Editing an antibody against a PucR family regulator

A glycine, the one residue with no side chain, sits in a loop amid the helices of the site studied here. The target is a PucR family transcriptional regulator from Rubrobacter, possibly just one domain of it, and the binder is an antibody Fv.

Target sequence: MSPEPQDLDRLLGDLGGSEVLDGFAALISPLERYDREHNSDLAKTLRVYFESNANASEAAQRLYLHRNSLNYRLLRVQSITGLDLGDPKAKLALQLGLLRATERDRANEPQHPQQVAGNGDRNSQG

Starting binder: VH: QVQLKQSDAELVKPGASVKISCKASGYTDRFFSLHWVKQKPEQGLDWIGYINLGTGVTKYNEKFKDKVTLTADKSSSTASMHLNSLTSEDSAVYFCKRFKDLVDYWGQGTTLTVSS VL: DILMTQSHKFMSTSVGDRVSITCKASQDAADFLAWYQQKPGRSPKVLIYSFDKLDTGVPDRFTGSGSGTDFTLTISNVQSEDLTDYFCQQRKFFTMTFGVGTKLELK

A model of the two together, with the target as the first chain:
């Protein structure tokens, strides 16, 4: 497996790890909060929508949703974020926010439990 | 506390131009749309347009497109509405408002009186 | 654009009564509907968002109902401070549109 210097996924991953994008991640936080409070998938929906080249029919297909359900979710995203998905700068800002949020979630994944060998110390770091 | 503070009432002559400002304070997030709304006495609310403070993007109600220009100063979190060629039909209370996180915030209103 | 129609410009009631103010959208607004109260000389104040959700600090005598194209604001046990103007607003599109308002006044 030979990584290319121009591997787009690697470059985007490196960018998503940068703290300079924290301000953009703040645009996604309201969606993440809404999703937790309502057990919904608006942030994922928005991510799949952008990955589908902003094609609502393709995004609905990938999410196994009826097109009307996808359209409703996108309207809810606009209502929650206050951003117009028809605004090119707003779309870019949301994509950068999603990129940052994805890398934050990867960095916070639980570590494999360490084996305790005679030292009853609990690792409680959160 | 989130606040939208508008500039003081204006008394102007027909044909003049005026600028009404709206300053957002108490926020850490500057990526929001600020809307402008016109209300004449005993009439409903007319949406004028919006400006996004983060992107500078504007959208206008066609009714106001030739009357109004919206601008924003990101550093001071201030949006301004410029009205040109004033007539008595422009006399109204003008509100700025913000919508984010399902929460609605309104400025206190700016009364514009165009007097012959 | 979604046109918002409030068929009654004025409605008469008494303190303690129940009154219902209606709003009709020209096309499906789903649940993207808000209700506002406005007292003379003041800015509008949101009462209800997402068609039936009370805003913080709004008394529970205010309720929202309906969906799609037909929406209702109901005020139970009307108080004297409720005798003022009420507007509906669609929030489905950024091109905001409002009903012309309904003034609630003493019978």
């Amino acid at each position: 497996m030979s990584p290319e210097p121009q591997d787009l996924d690697r470059l985007l991953g490196d960018l998503g790890g940068s703290e300079v994008l924290d301000g953009f991640a703040a645009l996604i936080s309201p969606l993440e909060r809404y999703d937790r409070e309502h057990n919904s998938d608006l942030a994922k929906t928005l991510r799949v929508y952008f990955e589908s080249n902003a094609n609502a029919s393709e995004a609905a297909q990938r999410l196994y949703l009826h097109r009307n359900s996808l359209n409703y979710r996108l309207l809810r995203v606009q209502s929650i974020t206050g951003l117009d998905l028809g605004d090119p700068k707003a779309k870019l800002a949301l994509q950068l926010g999603l990129l940052r949020a994805t890398e934050r979630d990867r960095a916070n994944e639980p570590q494999h439990p360490q084996q305790v060998a005679g030292n009853g110390d609990r690792n409680s770091q959160g | 506390q989130v606040q939208l503070k508008q500039s003081d009432a204006e008394l102007v002559k027909p044909g003049a131009s005026v600028k009404i400002s709206c300053k957002a304070s108490g926020y850490t997030d500057r990526f929001f749309s600020l809307h402008w709304v016109k209300q004449k006495p005993e009439q409903g609310l007319d949406w004028i347009g919006y400006i996004n403070l983060g992107t500078g993007v504007t959208k206008y109600n066609e009714k106001f497109k030739d009357k109004v220009t919206l601008t924003a100063d990101k550093s001071s979190s201030t949006a301004s509405m410029h009205l040109n060629s004033l007539t008595s039909e422009d006399s109204a209370v003008y509100f700025c408002k913000r919508f984010k996180d399902l929460v609605d915030y309104w400025g206190q209103g700016t009364t514009l009186t165009v007097s012959s | 654009d979604i046109l918002m129609t409030q068929s009654h410009k004025f409605m008469s009631t008494s303190v303690g009564d129940r009154v219902s103010i209606t709003c009709k959208a020209s096309q499906d607004a789903a649940d993207f509907l808000a209700w506002y109260q406005q007292k003379p000389g003041r800015s509008p104040k949101v009462l209800i968002y997402s068609f039936d959700k009370l805003d913080t600090g709004v008394p529970d005598r205010f309720t929202g109902s309906g969906s799609g194209t037909d929406f209702t604001l109901t005020i139970s046990n009307v108080q004297s401070e409720d005798l003022t103007d009420y507007f509906c607003q669609q929030r489905k599109f950024f091109t905001m549109t409002f009903g012309v308002g309904t003034k609630l006044e003493l019978k």

Binder positions carry H: for the heavy chain or L: for the light, numbered sequentially along each chain; residues without a prefix are the target's. All structures and binding changes here are computed, not measured in the lab. Each step is compared with the reference, the best design so far.

1. What happens with Y to R at position H:50 and L to F at position H:102? The tyrosine, in CDR-H2, hydrogen-bonds to D84, and the leucine, in CDR-H3, grazes S79 and I80. The pair is predicted to be very harmful and is dropped. No reliable pose emerges, so neither edit can be singled out.

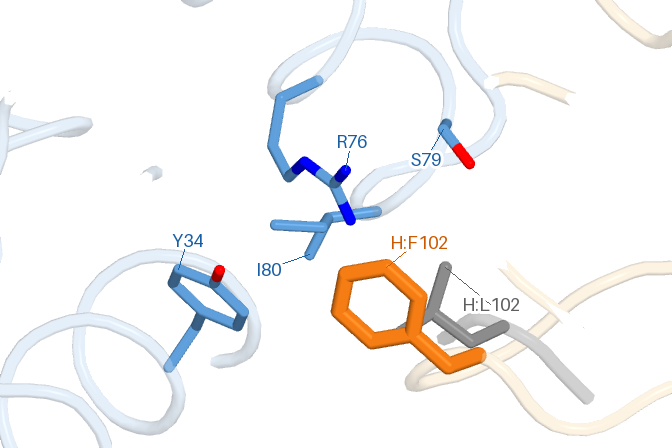
L to F at position H:102 near Y34, R76, S79 and I80, with old side chains gray, new ones orange and target residues blue in all close-ups. The close-ups each come from a single predicted structure, whose polar contacts are dashed; the description keeps to bonds found in a majority of the models.

2. How does F to E at position L:94 fare? This CDR-L3 ring lies against Q78, G82, L83 and D84. The edit is predicted to diminish binding sharply, and the reference stands. The complex cannot be placed with confidence, but glutamate probably gives up nonpolar contact while bringing a negative charge beside D84.

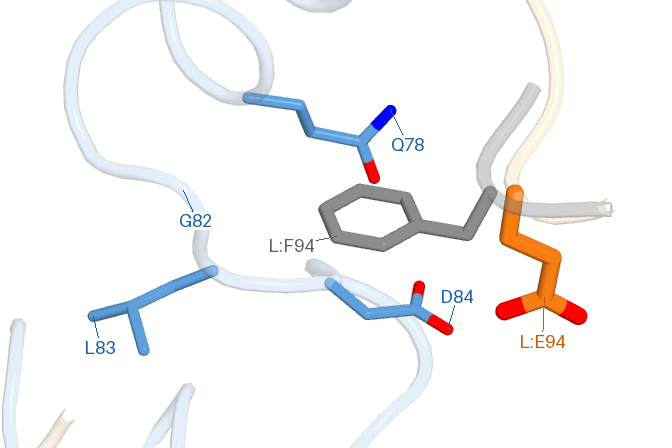
F to E at position L:94, overlaid on the earlier pose with Q78, G82, L83 and D84.

3. What of F to R at position H:31 with D to F at position H:101? The CDR-H1 phenylalanine touches F24 and L27. The CDR-H3 aspartate meets P30, forms a salt bridge with R33 and shares a backbone hydrogen bond with I80. Predicted binding falls steeply, so both are discarded. With no trustworthy pose, one can only suspect the charge placed on a greasy patch, the lost salt bridge, or both.

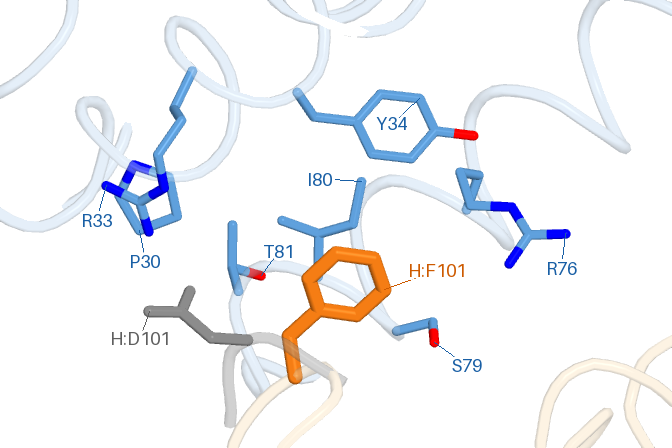
D to F at position H:101, overlaid on the earlier pose near P30, R33 and I80.

4. Suppose F to R at position H:31 comes instead with Y to F at position H:50? The old residues contact F24 and L27, and D84, respectively. This is predicted to be severely harmful and is not kept. The pose is uncertain. Phenylalanine lacks the hydroxyl that could bond to D84, but the arginine may be responsible on its own.

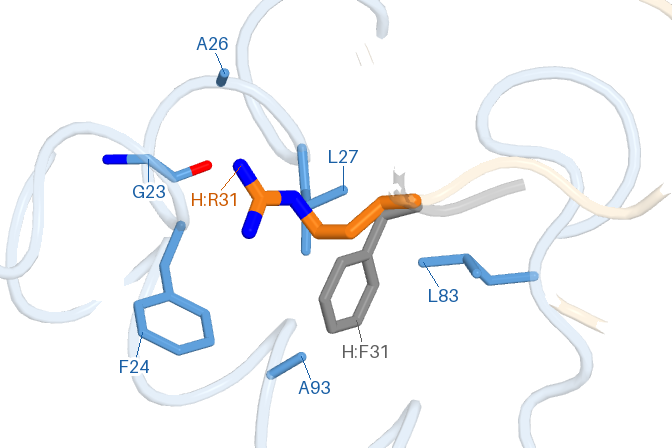
F to R at position H:31, overlaid on the earlier pose near F24, A26 and L27.

5. Where do D to S at position H:101 and K to D at position L:92 lead? The aspartate pairs with R33, and the CDR-L3 lysine rests on L75. The expected result is much weaker binding, leaving the reference unchanged. No dependable pose appears. Serine cannot form a salt bridge, and aspartate lacks lysine's long nonpolar stem; either could matter.

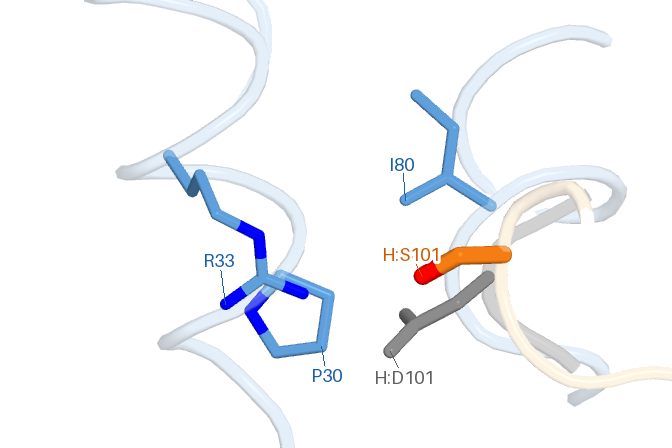
D to S at position H:101, overlaid on the earlier pose with P30, R33 and I80.

6. And Y to R at position H:50 with D to Q at position H:101? The old residues hold D84 and R33, respectively. The combination is predicted to diminish binding greatly and is set aside, with no settled pose. Every variant so far that removes this aspartate's charge does badly, though always alongside a second edit.

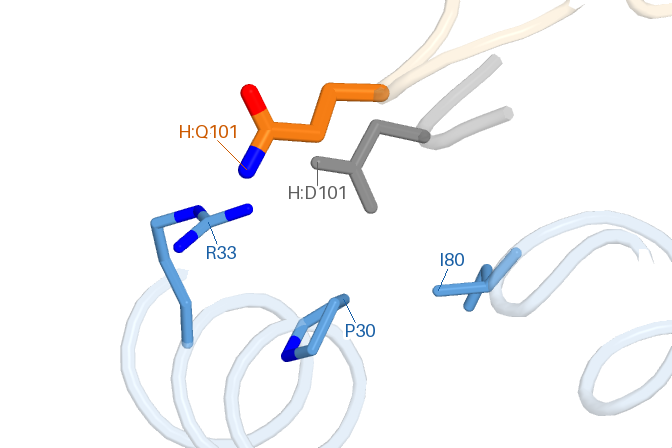
D to Q at position H:101, overlaid on the earlier pose with P30, R33 and I80.

7. What follows from T to I at position H:55 and L to M at position H:102? The CDR-H2 threonine leans on K89, while the leucine only brushes S79 and I80. Together they are predicted to boost binding, and this becomes the reference. H:I55 lightly touches L27 and L83, H:M102 lies on L75, and L:S50 loses a hydrogen bond to R76. Nonpolar side chains finding leucines may explain the gain, though the credit cannot be divided.

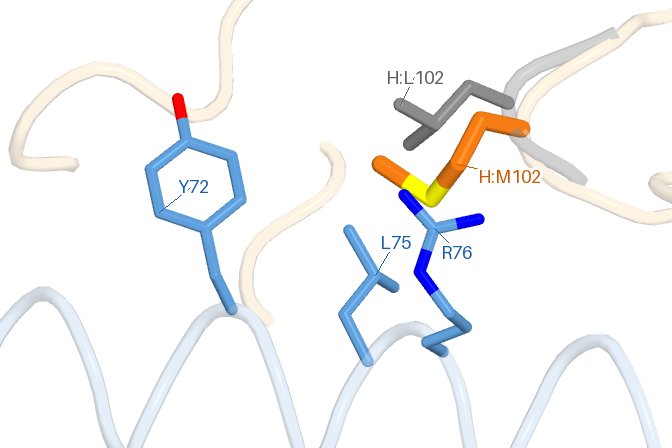
L to M at position H:102 near Y72, L75 and R76, with the old binder overlaid on the new pose.

8. How about Y to P at position H:50 and S to P at position L:50? The tyrosine now rests against D84, and the CDR-L2 serine skims Y72. A large loss of binding is predicted, so neither stays. No credible pose results. Proline restricts the backbone and removes its hydrogen-bond donor, which might distort either loop.

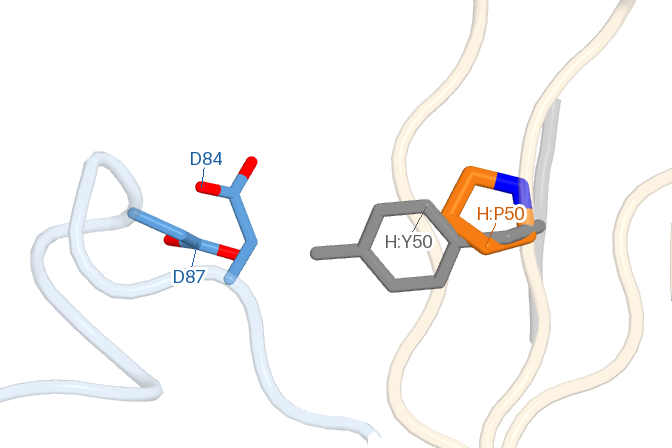
Y to P at position H:50, overlaid on the earlier pose with D84 and D87.

9. What does A to Y at position L:30 do? This CDR-L1 alanine makes no consistent contact. The edit is predicted to be helpful and joins the reference. The tyrosine reaches L75, and H:Y50 gains a hydrogen bond to the backbone of D84. The ring probably covers nonpolar surface that alanine is too short to reach.

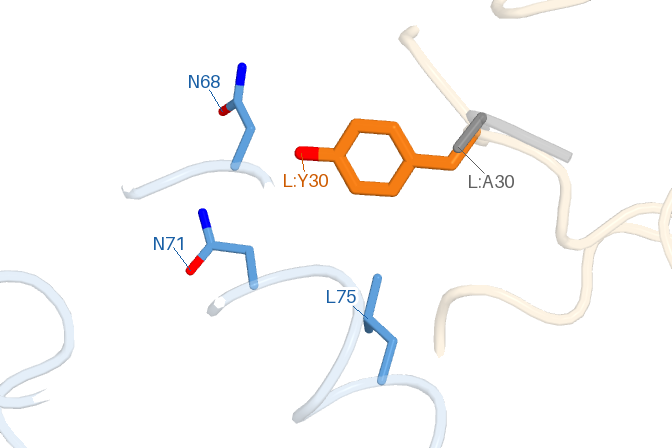
A to Y at position L:30 near N68, N71 and L75, with the old binder overlaid on the new pose.

10. What comes of F to L at position L:94? The ring still sits on Q78, G82, L83 and D84. Predicted binding improves, and the leucine is carried forward. It keeps all those partners except Q78. Meanwhile H:I55 meets A93, L:F93 meets L75, and H:Y50 loses its backbone bond to D84. Read with step 2, this suggests that the spot needs a nonpolar side chain, and that a smaller one may let its neighbors settle closer.

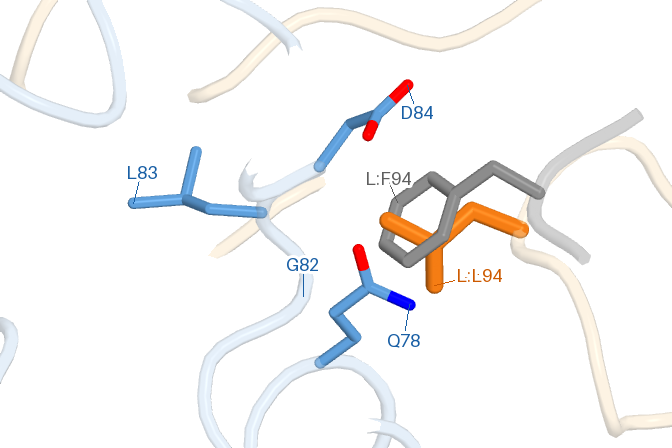
F to L at position L:94, with Q78, G82, L83 and D84.

11. What about G to F at position H:54 with R to H at position L:91? Neither old residue, in CDR-H2 and CDR-L3 respectively, touches the target steadily. The pair is predicted to boost binding, giving a new reference. H:F54 covers G23, F24 and L27, the last of which H:F31 gives up, and L:H91 hydrogen-bonds to S79. H:V57, L:F32 and L:L94 pick up D87, S79 and Q78, respectively. The added nonpolar cover, the new bond or both could be responsible.

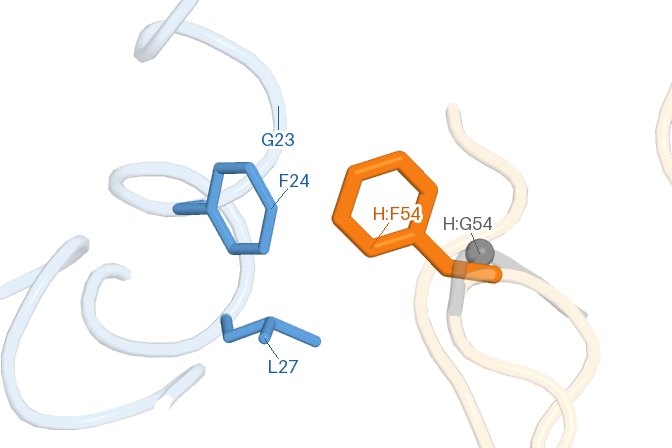
G to F at position H:54, with G23, F24 and L27.

12. Does M to F at position L:96 matter? This CDR-L3 methionine has no lasting contact with the target. The edit is predicted to be harmless but brings no gain, so it is not adopted. The ring makes no steady contact either, which likely explains the result, although L:L94 slips off D84.

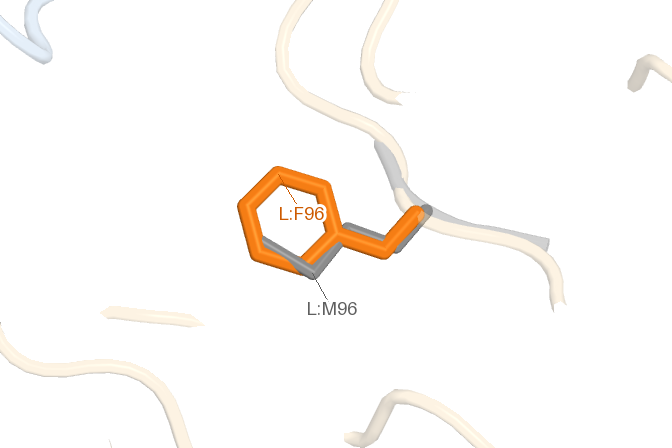
M to F at position L:96, with no target residue near enough to draw.

13. How do F to H at position H:31 and N to F at position H:52 turn out? The phenylalanine now touches G23 and A26, and the CDR-H2 asparagine touches L83. Predicted binding is about the same, and the reference holds. H:H31 hydrogen-bonds to the backbone of G23 and rests on A26 and L27. H:F52 spans L27, G82 and L83, while H:I55 leaves L83. Gains and losses may cancel.

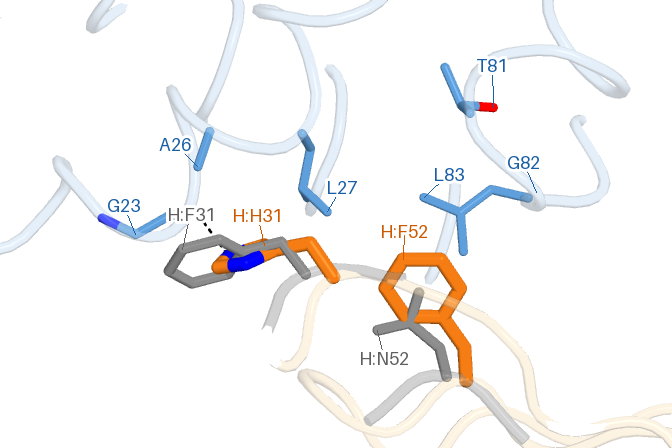
F to H at position H:31 and N to F at position H:52, near G23, A26, L27, G82 and L83.

14. What is the effect of S to V at position H:33? This CDR-H1 serine hydrogen-bonds to the backbone of G82. The edit is predicted to be very harmful and is rejected. Valine presses against G82 without bonding. H:N52 trades its L83 contact for a bond to the G82 backbone, and H:F31 and H:I55 shift partners. Glycine leaves its backbone exposed, which seems to suit a small hydroxyl better than a branched hydrocarbon.

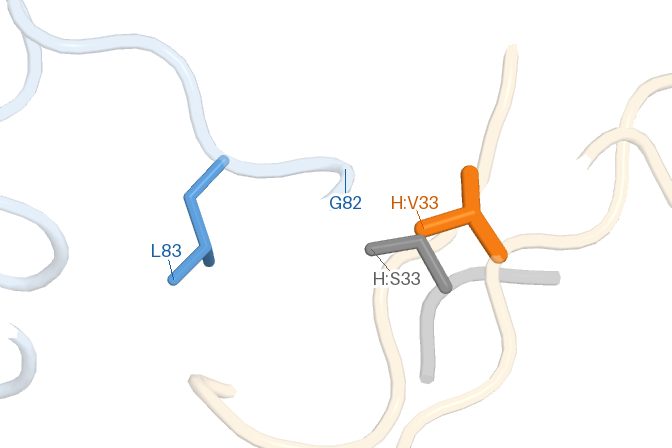
S to V at position H:33, with G82 and L83.

15. Where does D to E at position H:101 leave things? By now the aspartate is only in faint contact with P30, R33 and I80. The edit is predicted to be neutral and is not retained. Glutamate forms a salt bridge with R33 but approaches the similarly charged E37, perhaps offsetting the benefit. H:K100 no longer sits close to R33, H:F32 gains P30, and L:Y30 loses L75.

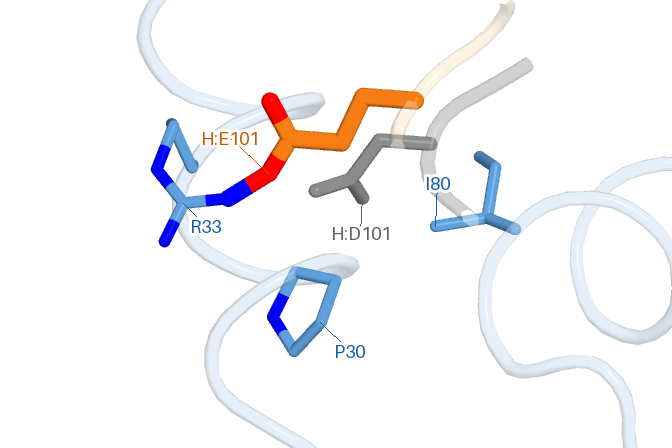
D to E at position H:101, with P30, R33 and I80.

16. What if D to E at position H:101 comes with K to R at position L:92? The aspartate grazes P30, R33 and I80, and the lysine lies on L75. Little change in binding is predicted, so the reference remains. Arginine keeps the L75 contact, as its similar stem would suggest. Glutamate now pairs with R76 and touches S79, so its placement looks uncertain, and H:K100 again moves clear of R33.

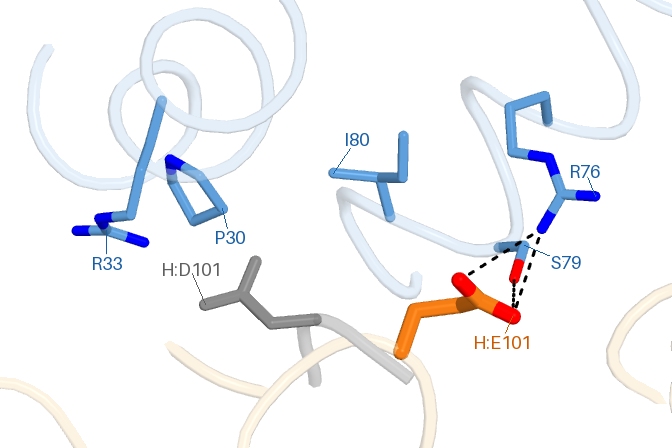
D to E at position H:101, with P30, R33, R76, S79 and I80.

The best design is that of step 11, carrying H:F54, H:I55, H:M102, L:Y30, L:H91 and L:L94. It is predicted to bind far better than the start, with a confidently modelled interface.

Final binder: VH: QVQLKQSDAELVKPGASVKISCKASGYTDRFFSLHWVKQKPEQGLDWIGYINLFIGVTKYNEKFKDKVTLTADKSSSTASMHLNSLTSEDSAVYFCKRFKDMVDYWGQGTTLTVSS VL: DILMTQSHKFMSTSVGDRVSITCKASQDAYDFLAWYQQKPGRSPKVLIYSFDKLDTGVPDRFTGSGSGTDFTLTISNVQSEDLTDYFCQQHKFLTMTFGVGTKLELK

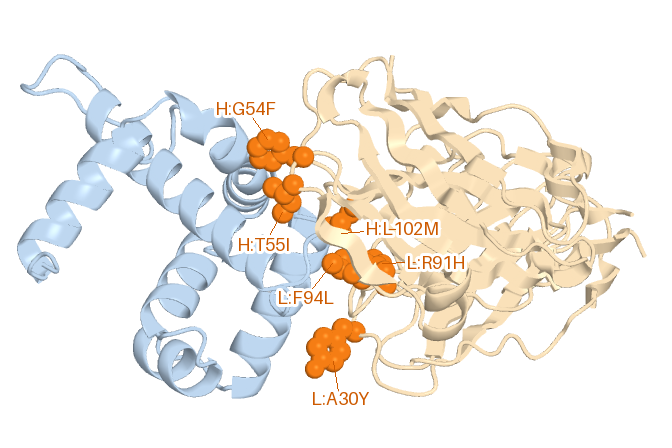
The final complex, with the target pale blue, the binder pale orange and side chains that differ from the start as orange spheres.

The predictions favor nonpolar cover over three patches: aromatic L:Y30, L:F32 and L:F93 around L75, with the first two also on Y72; H:F54 on F24 and L27, beside H:I55 on L83 and A93; and leucine at L:94 against the loop from G82 to D84. Among these, single edits support only the choices at L:30 and L:94.

The favored polar anchors are H:S33 on the backbone of G82, L:D31 on Y72 and R76, L:H91 on S79 and H:K59 on D84, though only the serine is tested alone. An acidic residue at H:101, a long basic one at L:92 and tyrosine at H:50 appear safest, with the caveat that every loss at those positions involves paired edits. The predictions argue most clearly against glutamate at L:94 and valine at H:33, and less directly against arginine at H:31 or proline at position 50 of either chain.